# Reading a minibinder interface, side chain by side chain

The starting design is a 91-residue minibinder that lays its third and fourth helices against a helical surface of its target, a post-transcriptional regulator from Bacillaceae.

Target sequence: MKKNHHPYQRFYHRLTPALVSKVEEFRLLGYESVQLDSLWNYFIKKKWKNAQQDVRIYQLVSDIIALKPGDFMNYATVEAYRSSPLLTDQNREEIQYLFHPQKER

Starting design: GLREGVKAALKLVAALLAKIKGDKPAAEEVREAVAKYTDIVENEDLSNKELKELIKKIIDALLKIARFPGIDPEEAVKIYAILLDLLEAPN

Computed backbone of the complex, before any changes:
Amino acid sequence: MKKNHHPYQRFYHRLTPALVSKVEEFRLLGYESVQLDSLWNYFIKKKWKNAQQDVRIYQLVSDIIALKPGDFMNYATVEAYRSSPLLTDQNREEIQYLFHPQKER
Amino acid sequence: GLREGVKAALKLVAALLAKIKGDKPAAEEVREAVAKYTDIVENEDLSNKELKELIKKIIDALLKIARFPGIDPEEAVKIYAILLDLLEAPN
């Protein structure tokens, strides 16, 4: 049993409106499978991997506002491969589909 | 009080919104939302609970404004922090 505790967890509720807005933004751009928890994991595991003691909330909000789909999708793709015990060559095409934008004519 | 703080924050949001050019649907949606919230805060007697619910809507509008090109994200971040302070203020 492991407890995943990041130093910026104390900001989570204050950052939630920005995170939700970013999820909505990505969905409008065609990334419809984006999840709030996955976005938070990107920040705590990748962007804020080396947490700072003197961080200010506006720095974290700025990072959330600046996030682009490509940076998040690269992270999400790698994590899908790492954490899926059922990932095989047979379902790799399906996984790639989930991370491509869904555009209509 | 809280009402006067919300009025001031909306003026900052409106000033940022004014930098968006054109009339794309996304821009018109946000202009309509901010105009509605301004009218509500100017003309209705809102409880502190109702004002805090309005603050949440203003934050949503602010974050949509921040998506537009030509909007300085640091200005949006400063207004976000002001709105959080208002939301967390004691009743």

From binder helix 3, L63 rests on a largely nonpolar target patch, R67 reaches the target's S21, E24 and E25, and D60 lies near the like-charged E24. Helix 4 contributes E74, V77, Y80, L84 and E88, running from the target's S62 across to its R14.

All structures and binding effects here are computed predictions, not laboratory measurements. Each trial alters the incumbent, the best design so far, and is compared with it. Substitutions always name binder residues.

## The nonpolar patch and its edges

Problem: What does L63V, in helix 3, do?

Solution: It ranks far worse. Leucine nestles against the target's P17, A18, S21 and I65, while the valine variant has no reliable placement. Valine is also hydrophobic, but it is shorter and branches next to the backbone, so it may fail to span the patch.

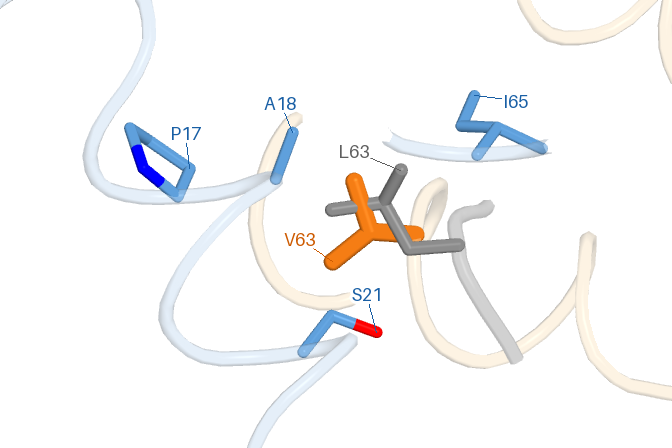
L63V, with the old side chain in gray, the new one in orange and target residues P17, A18, S21 and I65 in blue. In every panel, a dashed line is a polar contact in that particular model; some don't hold up in repeat predictions, and the text doesn't count them.

Problem: How do V77M and Y80N fare together in helix 4?

Solution: The pair is predicted to be very harmful. V77 touches the target's Y58, V61 and S62. Y80 covers the target's P17, A18 and V61 and hydrogen-bonds to its backbone at R14 and A18. The variant's position is uncertain, and the two substitutions' effects cannot be separated.

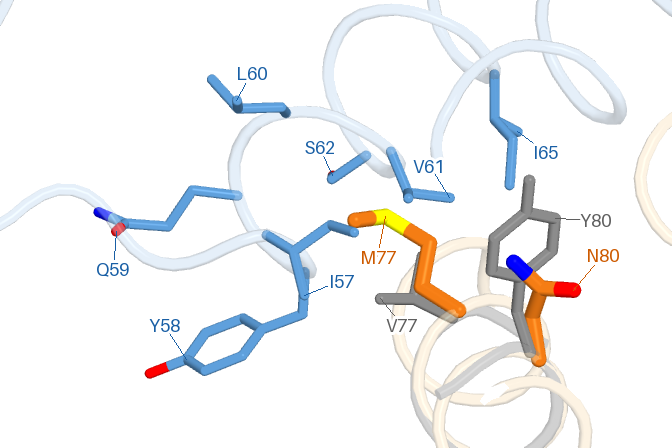
V77M and Y80N, laid onto the earlier design's pose, with target residues including Y58, V61 and S62.

Problem: Farther along helix 4, what comes of L84A?

Solution: The design ranks worse. Both leucine and alanine touch the target's R14, so the partner is unchanged. Alanine presumably covers less of the hydrocarbon stem that carries arginine's charged tip.

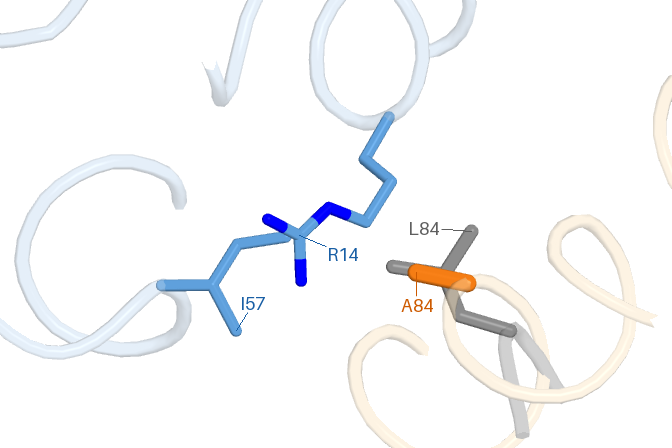
L84A beside target residues R14 and I57.

Problem: Where does R67Y, in helix 3, rank?

Solution: It ranks far worse than the incumbent. Arginine hydrogen-bonds to the backbone and side chain of the target's S21, forms a salt bridge with E24 and leans on E25. With tyrosine, no dependable arrangement emerges. A rigid, neutral ring seems a poor substitute for a flexible cation beside these acids.

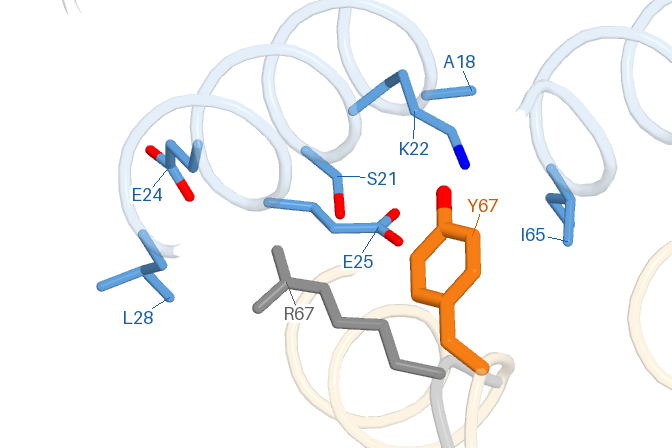
R67Y among target residues including S21, E24 and E25.

Problem: What happens when A15E in helix 1 accompanies L63D in helix 3?

Solution: This combination is predicted to be very harmful. The binder's A15 has no steady target contact, whereas L63 sits on the nonpolar patch, and the variant cannot be placed with confidence. Burying aspartate's charge is a plausible cost, though A15E could also contribute.

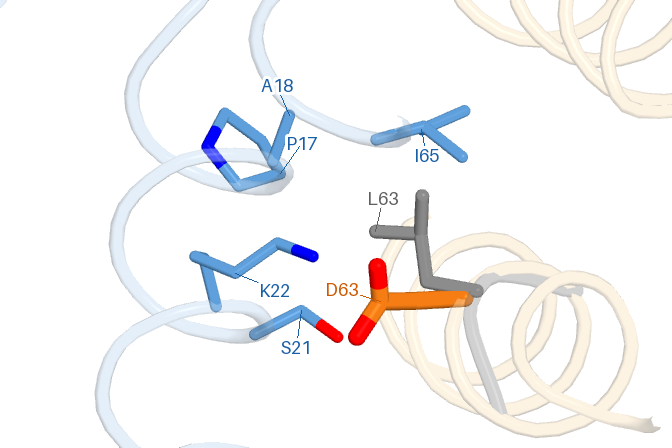
L63D, laid onto the earlier design's pose, with target residues P17, A18, S21, K22 and I65.

## The face of helix 4

Problem: How does the design respond to E88D?

Solution: It ranks far worse. Glutamate lies against the target's R14 and forms a salt bridge with it, while aspartate leaves the docking unresolved. The charge is the same but the chain is one carbon shorter, which suggests that reach matters.

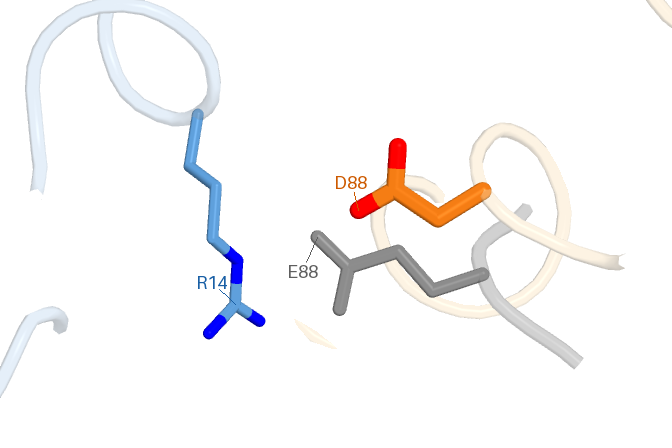
E88D next to target residue R14.

Problem: What is the effect of Y80M?

Solution: The substitution is predicted to be very harmful. Tyrosine supplies both packing and hydrogen bonds to the target backbone, and with methionine the interface is poorly defined. Methionine offers nonpolar surface but probably cannot stand in for a flat ring tipped with a hydroxyl.

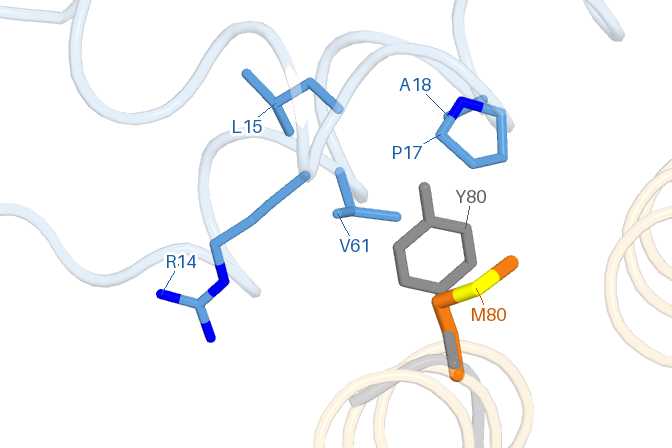
Y80M, laid onto the earlier design's pose, with target residues R14, L15, P17, A18 and V61.

Problem: How does V77W compare with the incumbent?

Solution: It ranks far worse. Valine fits against the target's Y58, V61 and S62, whereas the tryptophan variant finds no convincing seat. Its large double ring may hold the helices apart.

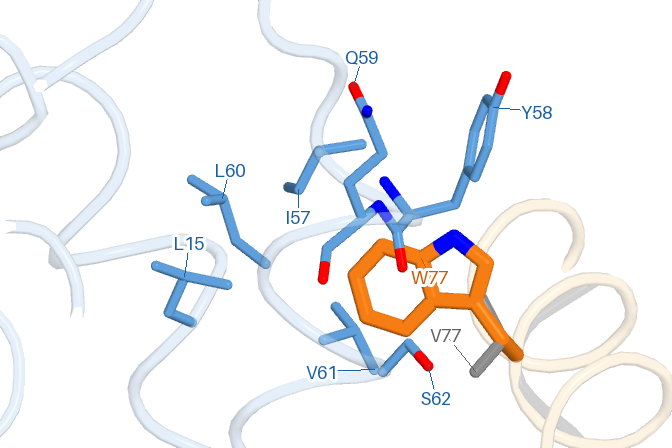
V77W, laid onto the earlier design's pose, with target residues including Y58, V61 and S62.

Problem: What does L84I do?

Solution: It is predicted to be helpful, and the variant becomes the incumbent. Isoleucine rests on the target's R14 just as leucine does, so the contacts do not explain the gain. Its different branching may fit the arginine stem better while retaining the bulk that alanine lacks.

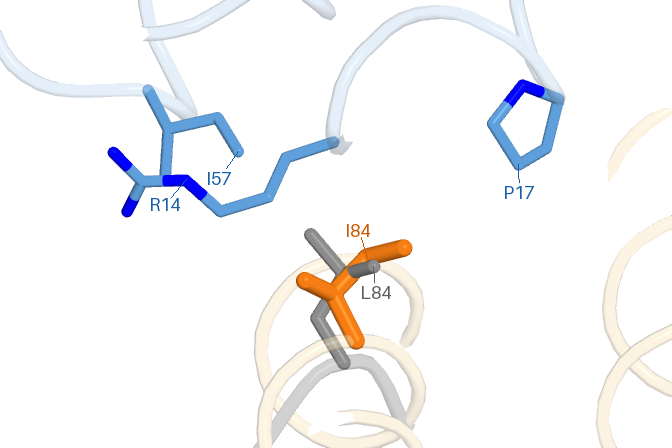
L84I with target residues R14, P17 and I57.

Problem: With I84 carried forward, how does Y80A fare?

Solution: The variant ranks far worse. Its placement is unreliable, and a methyl group has no evident way to replace tyrosine's hydrogen bonds or its coverage of the target's P17, A18 and V61.

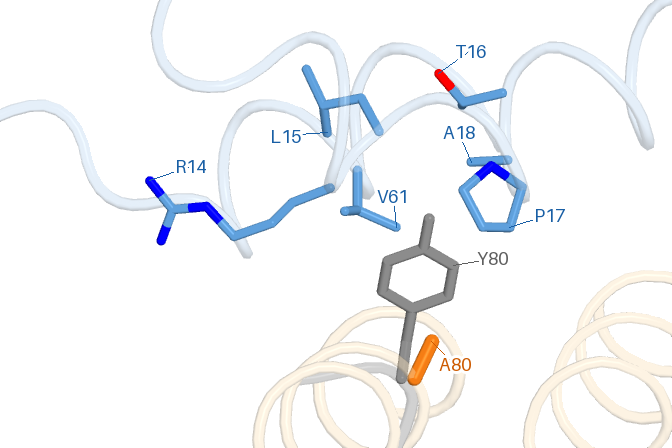
Y80A, laid onto the earlier design's pose, with target residues including R14, P17, A18 and V61.

Problem: What does V77W do in the design carrying I84?

Solution: Here too it is predicted to be very harmful. Valine's contacts with the target's Y58, V61 and S62 give way to an uncertain complex. The change at binder position 84 apparently does nothing to relieve the likely crowding.

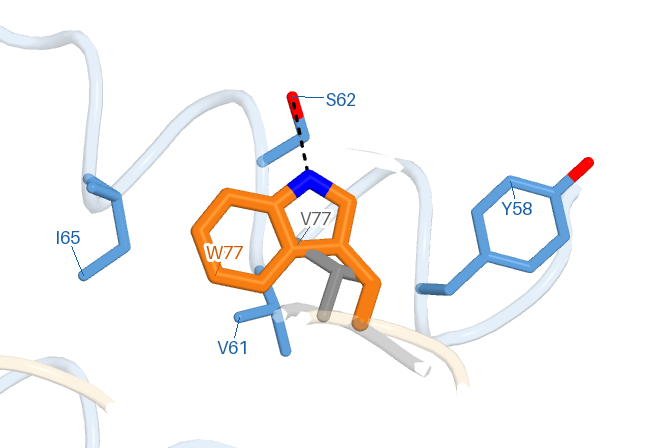
V77W with target residues Y58, V61, S62 and I65.

## Around and within the contact surface

Problem: What follows from K24S in a binder loop together with I82E in helix 4?

Solution: The pair ranks better, and both substitutions join I84 in the incumbent. Neither position has a steady target contact before or after, so contacts offer no explanation. The binder's more negative charge or a subtle change in its fold might matter, but neither substitution can be credited alone.

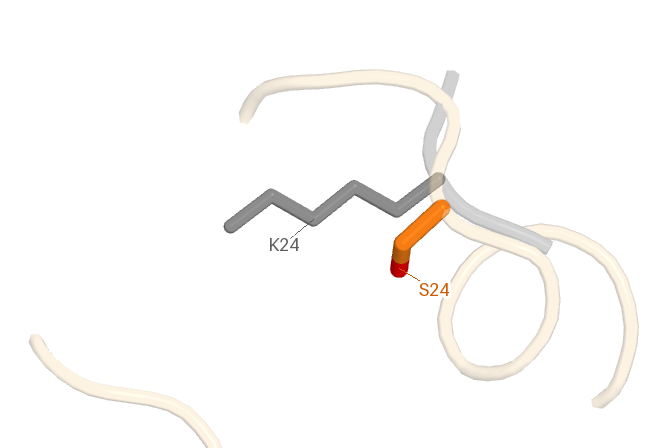
K24S, with no target residue close enough to be drawn.

Problem: How does this incumbent take Y80I, in helix 4?

Solution: The result ranks far worse. Isoleucine's side chain cannot make tyrosine's hydrogen bonds to the target backbone at R14 and A18, and no trustworthy binding geometry appears. Alongside methionine and alanine, it suggests that hydrophobicity alone is insufficient here.

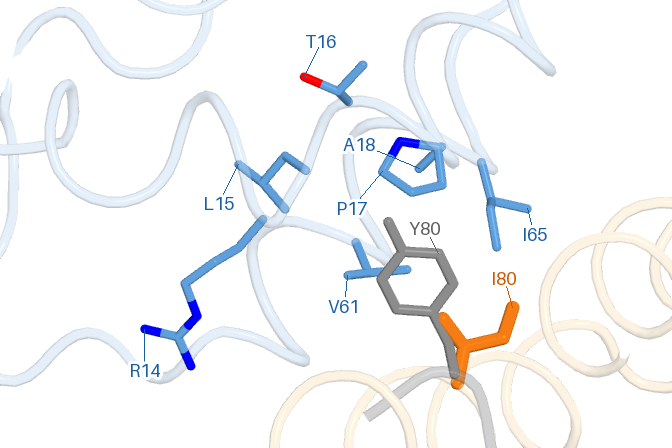
Y80I among target residues including R14, P17, A18 and V61.

Problem: Back in helix 3, what comes of R67H?

Solution: It is predicted to be very harmful. In this incumbent, arginine hydrogen-bonds to the target's S21 and lies along E25, now its salt-bridge partner. Histidine makes only a hydrogen bond to E25. Being shorter and mostly neutral, it probably cannot serve the serine and an acid at once.

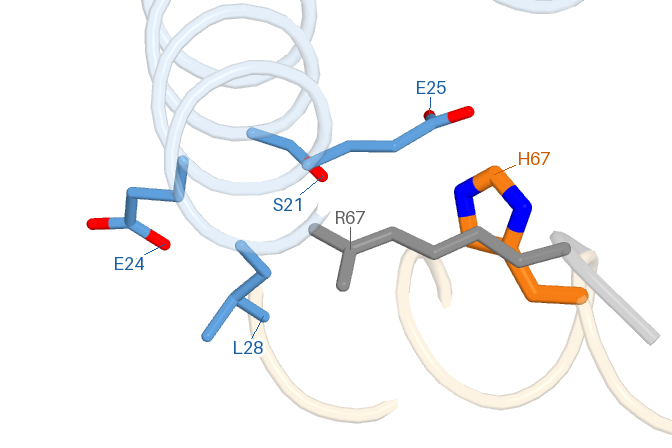
R67H with target residues S21, E24, E25 and L28.

## Where helices 3 and 4 meet the target

Problem: Where does I84R, in helix 4, rank?

Solution: It ranks far worse. Isoleucine gives the target's R14 a nonpolar neighbor, while the arginine variant settles into no clear position. Repulsion between the two positive side chains is a reasonable suspect.

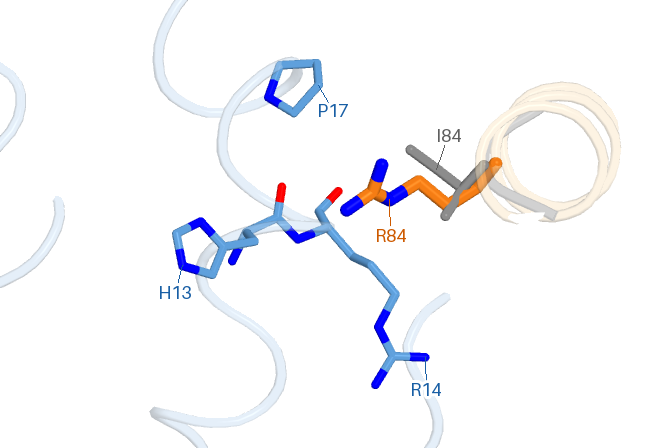
I84R, laid onto the earlier design's pose, with target residues H13, R14 and P17.

Problem: What is the effect of R67N, in helix 3?

Solution: This substitution is predicted to be very harmful. Arginine's links to the target's S21 and E25 disappear, and asparagine merely grazes the target's I65. The binder's A81 gains a contact with the target's Y58, evidently too little to compensate. Asparagine is polar, but likely lacks the necessary length and charge.

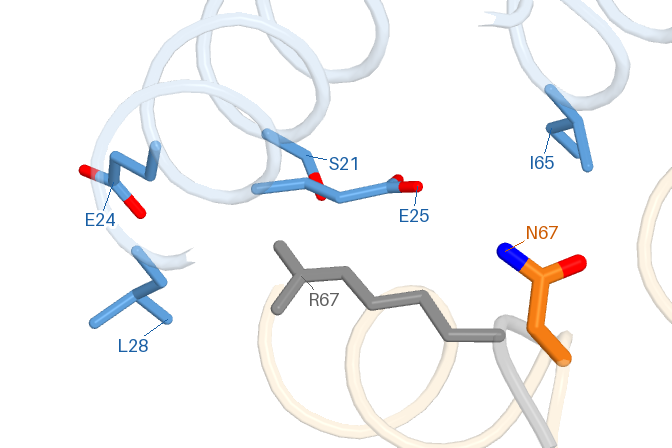
R67N with target residues S21, E24, E25, L28 and I65.

Problem: How does V77G, in helix 4, fare?

Solution: It ranks better and is kept. Where valine sits firmly against the target's Y58, V61 and S62, glycine only brushes those residues and I65. Elsewhere, the binder's L63 regains the contacts with target P17 and A18 seen at the start, and its A66 meets target I65, although R67 loses its salt bridge with target E25. Glycine usually costs helix stability, but removing the side chain may let neighboring residues settle closer, a reading that also fits tryptophan's poor showing.

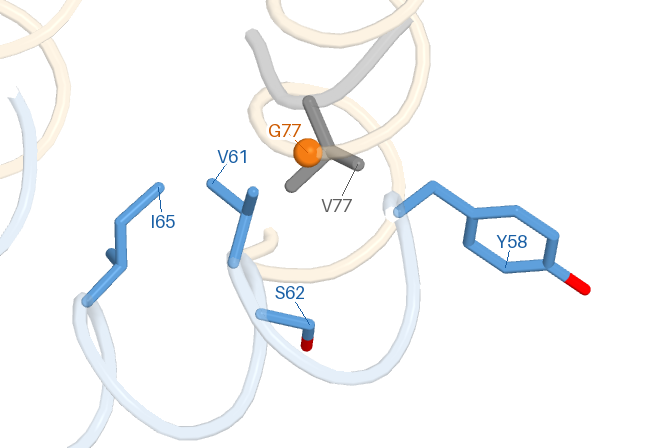
V77G with target residues Y58, V61, S62 and I65.

## The interface as a whole

The best design overall carries K24S, V77G, I82E and L84I. It ranks far better than the start, and its interface is predicted with confidence.

Final design: GLREGVKAALKLVAALLAKIKGDSPAAEEVREAVAKYTDIVENEDLSNKELKELIKKIIDALLKIARFPGIDPEEAGKIYAELIDLLEAPN

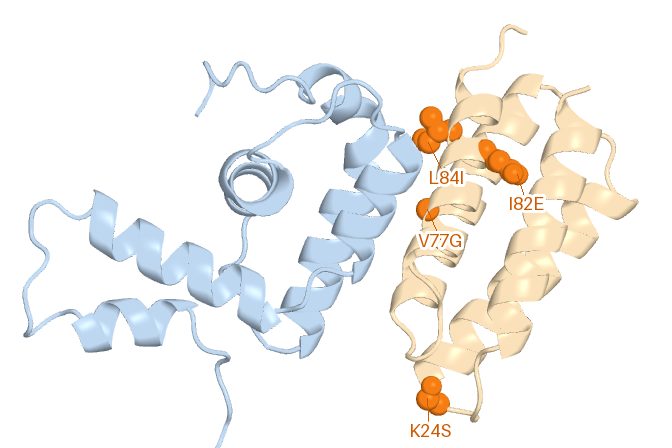
The whole final complex, with the target in pale blue, the binder in pale orange and the side chains that differ from the start as orange spheres.

What does this target want from a binder? On its patch around P17 and A18, the predictions favor leucine at binder position 63 and tyrosine at 80, pairing nonpolar coverage with hydrogen bonds to the target backbone. Valine at 63 ranks far worse, as do methionine, alanine and isoleucine at 80.

At the charged edges, the predictions favor long side chains of opposite charge. Arginine at binder position 67 engages the target's S21 and, in the final design, forms a salt bridge with E24; tyrosine, histidine and asparagine are poor replacements. The target's R14 is best served by glutamate at 88 for its charge and isoleucine at 84 for packing. Shortening either side chain, or putting arginine at 84, is predicted to be harmful.

Near the target's Y58, V61 and S62, the predictions favor leaving room, with glycine at binder position 77 ahead of valine and tryptophan far behind. Surrounding binder residues supply the packing: A66 on target I65, P73 on target S62, I65 and A66, and E74, K78 and A81 on target Y58. No trial varies these neighbors, so their preferred side chains remain open, but the predictions argue against wedging a bulky residue between them.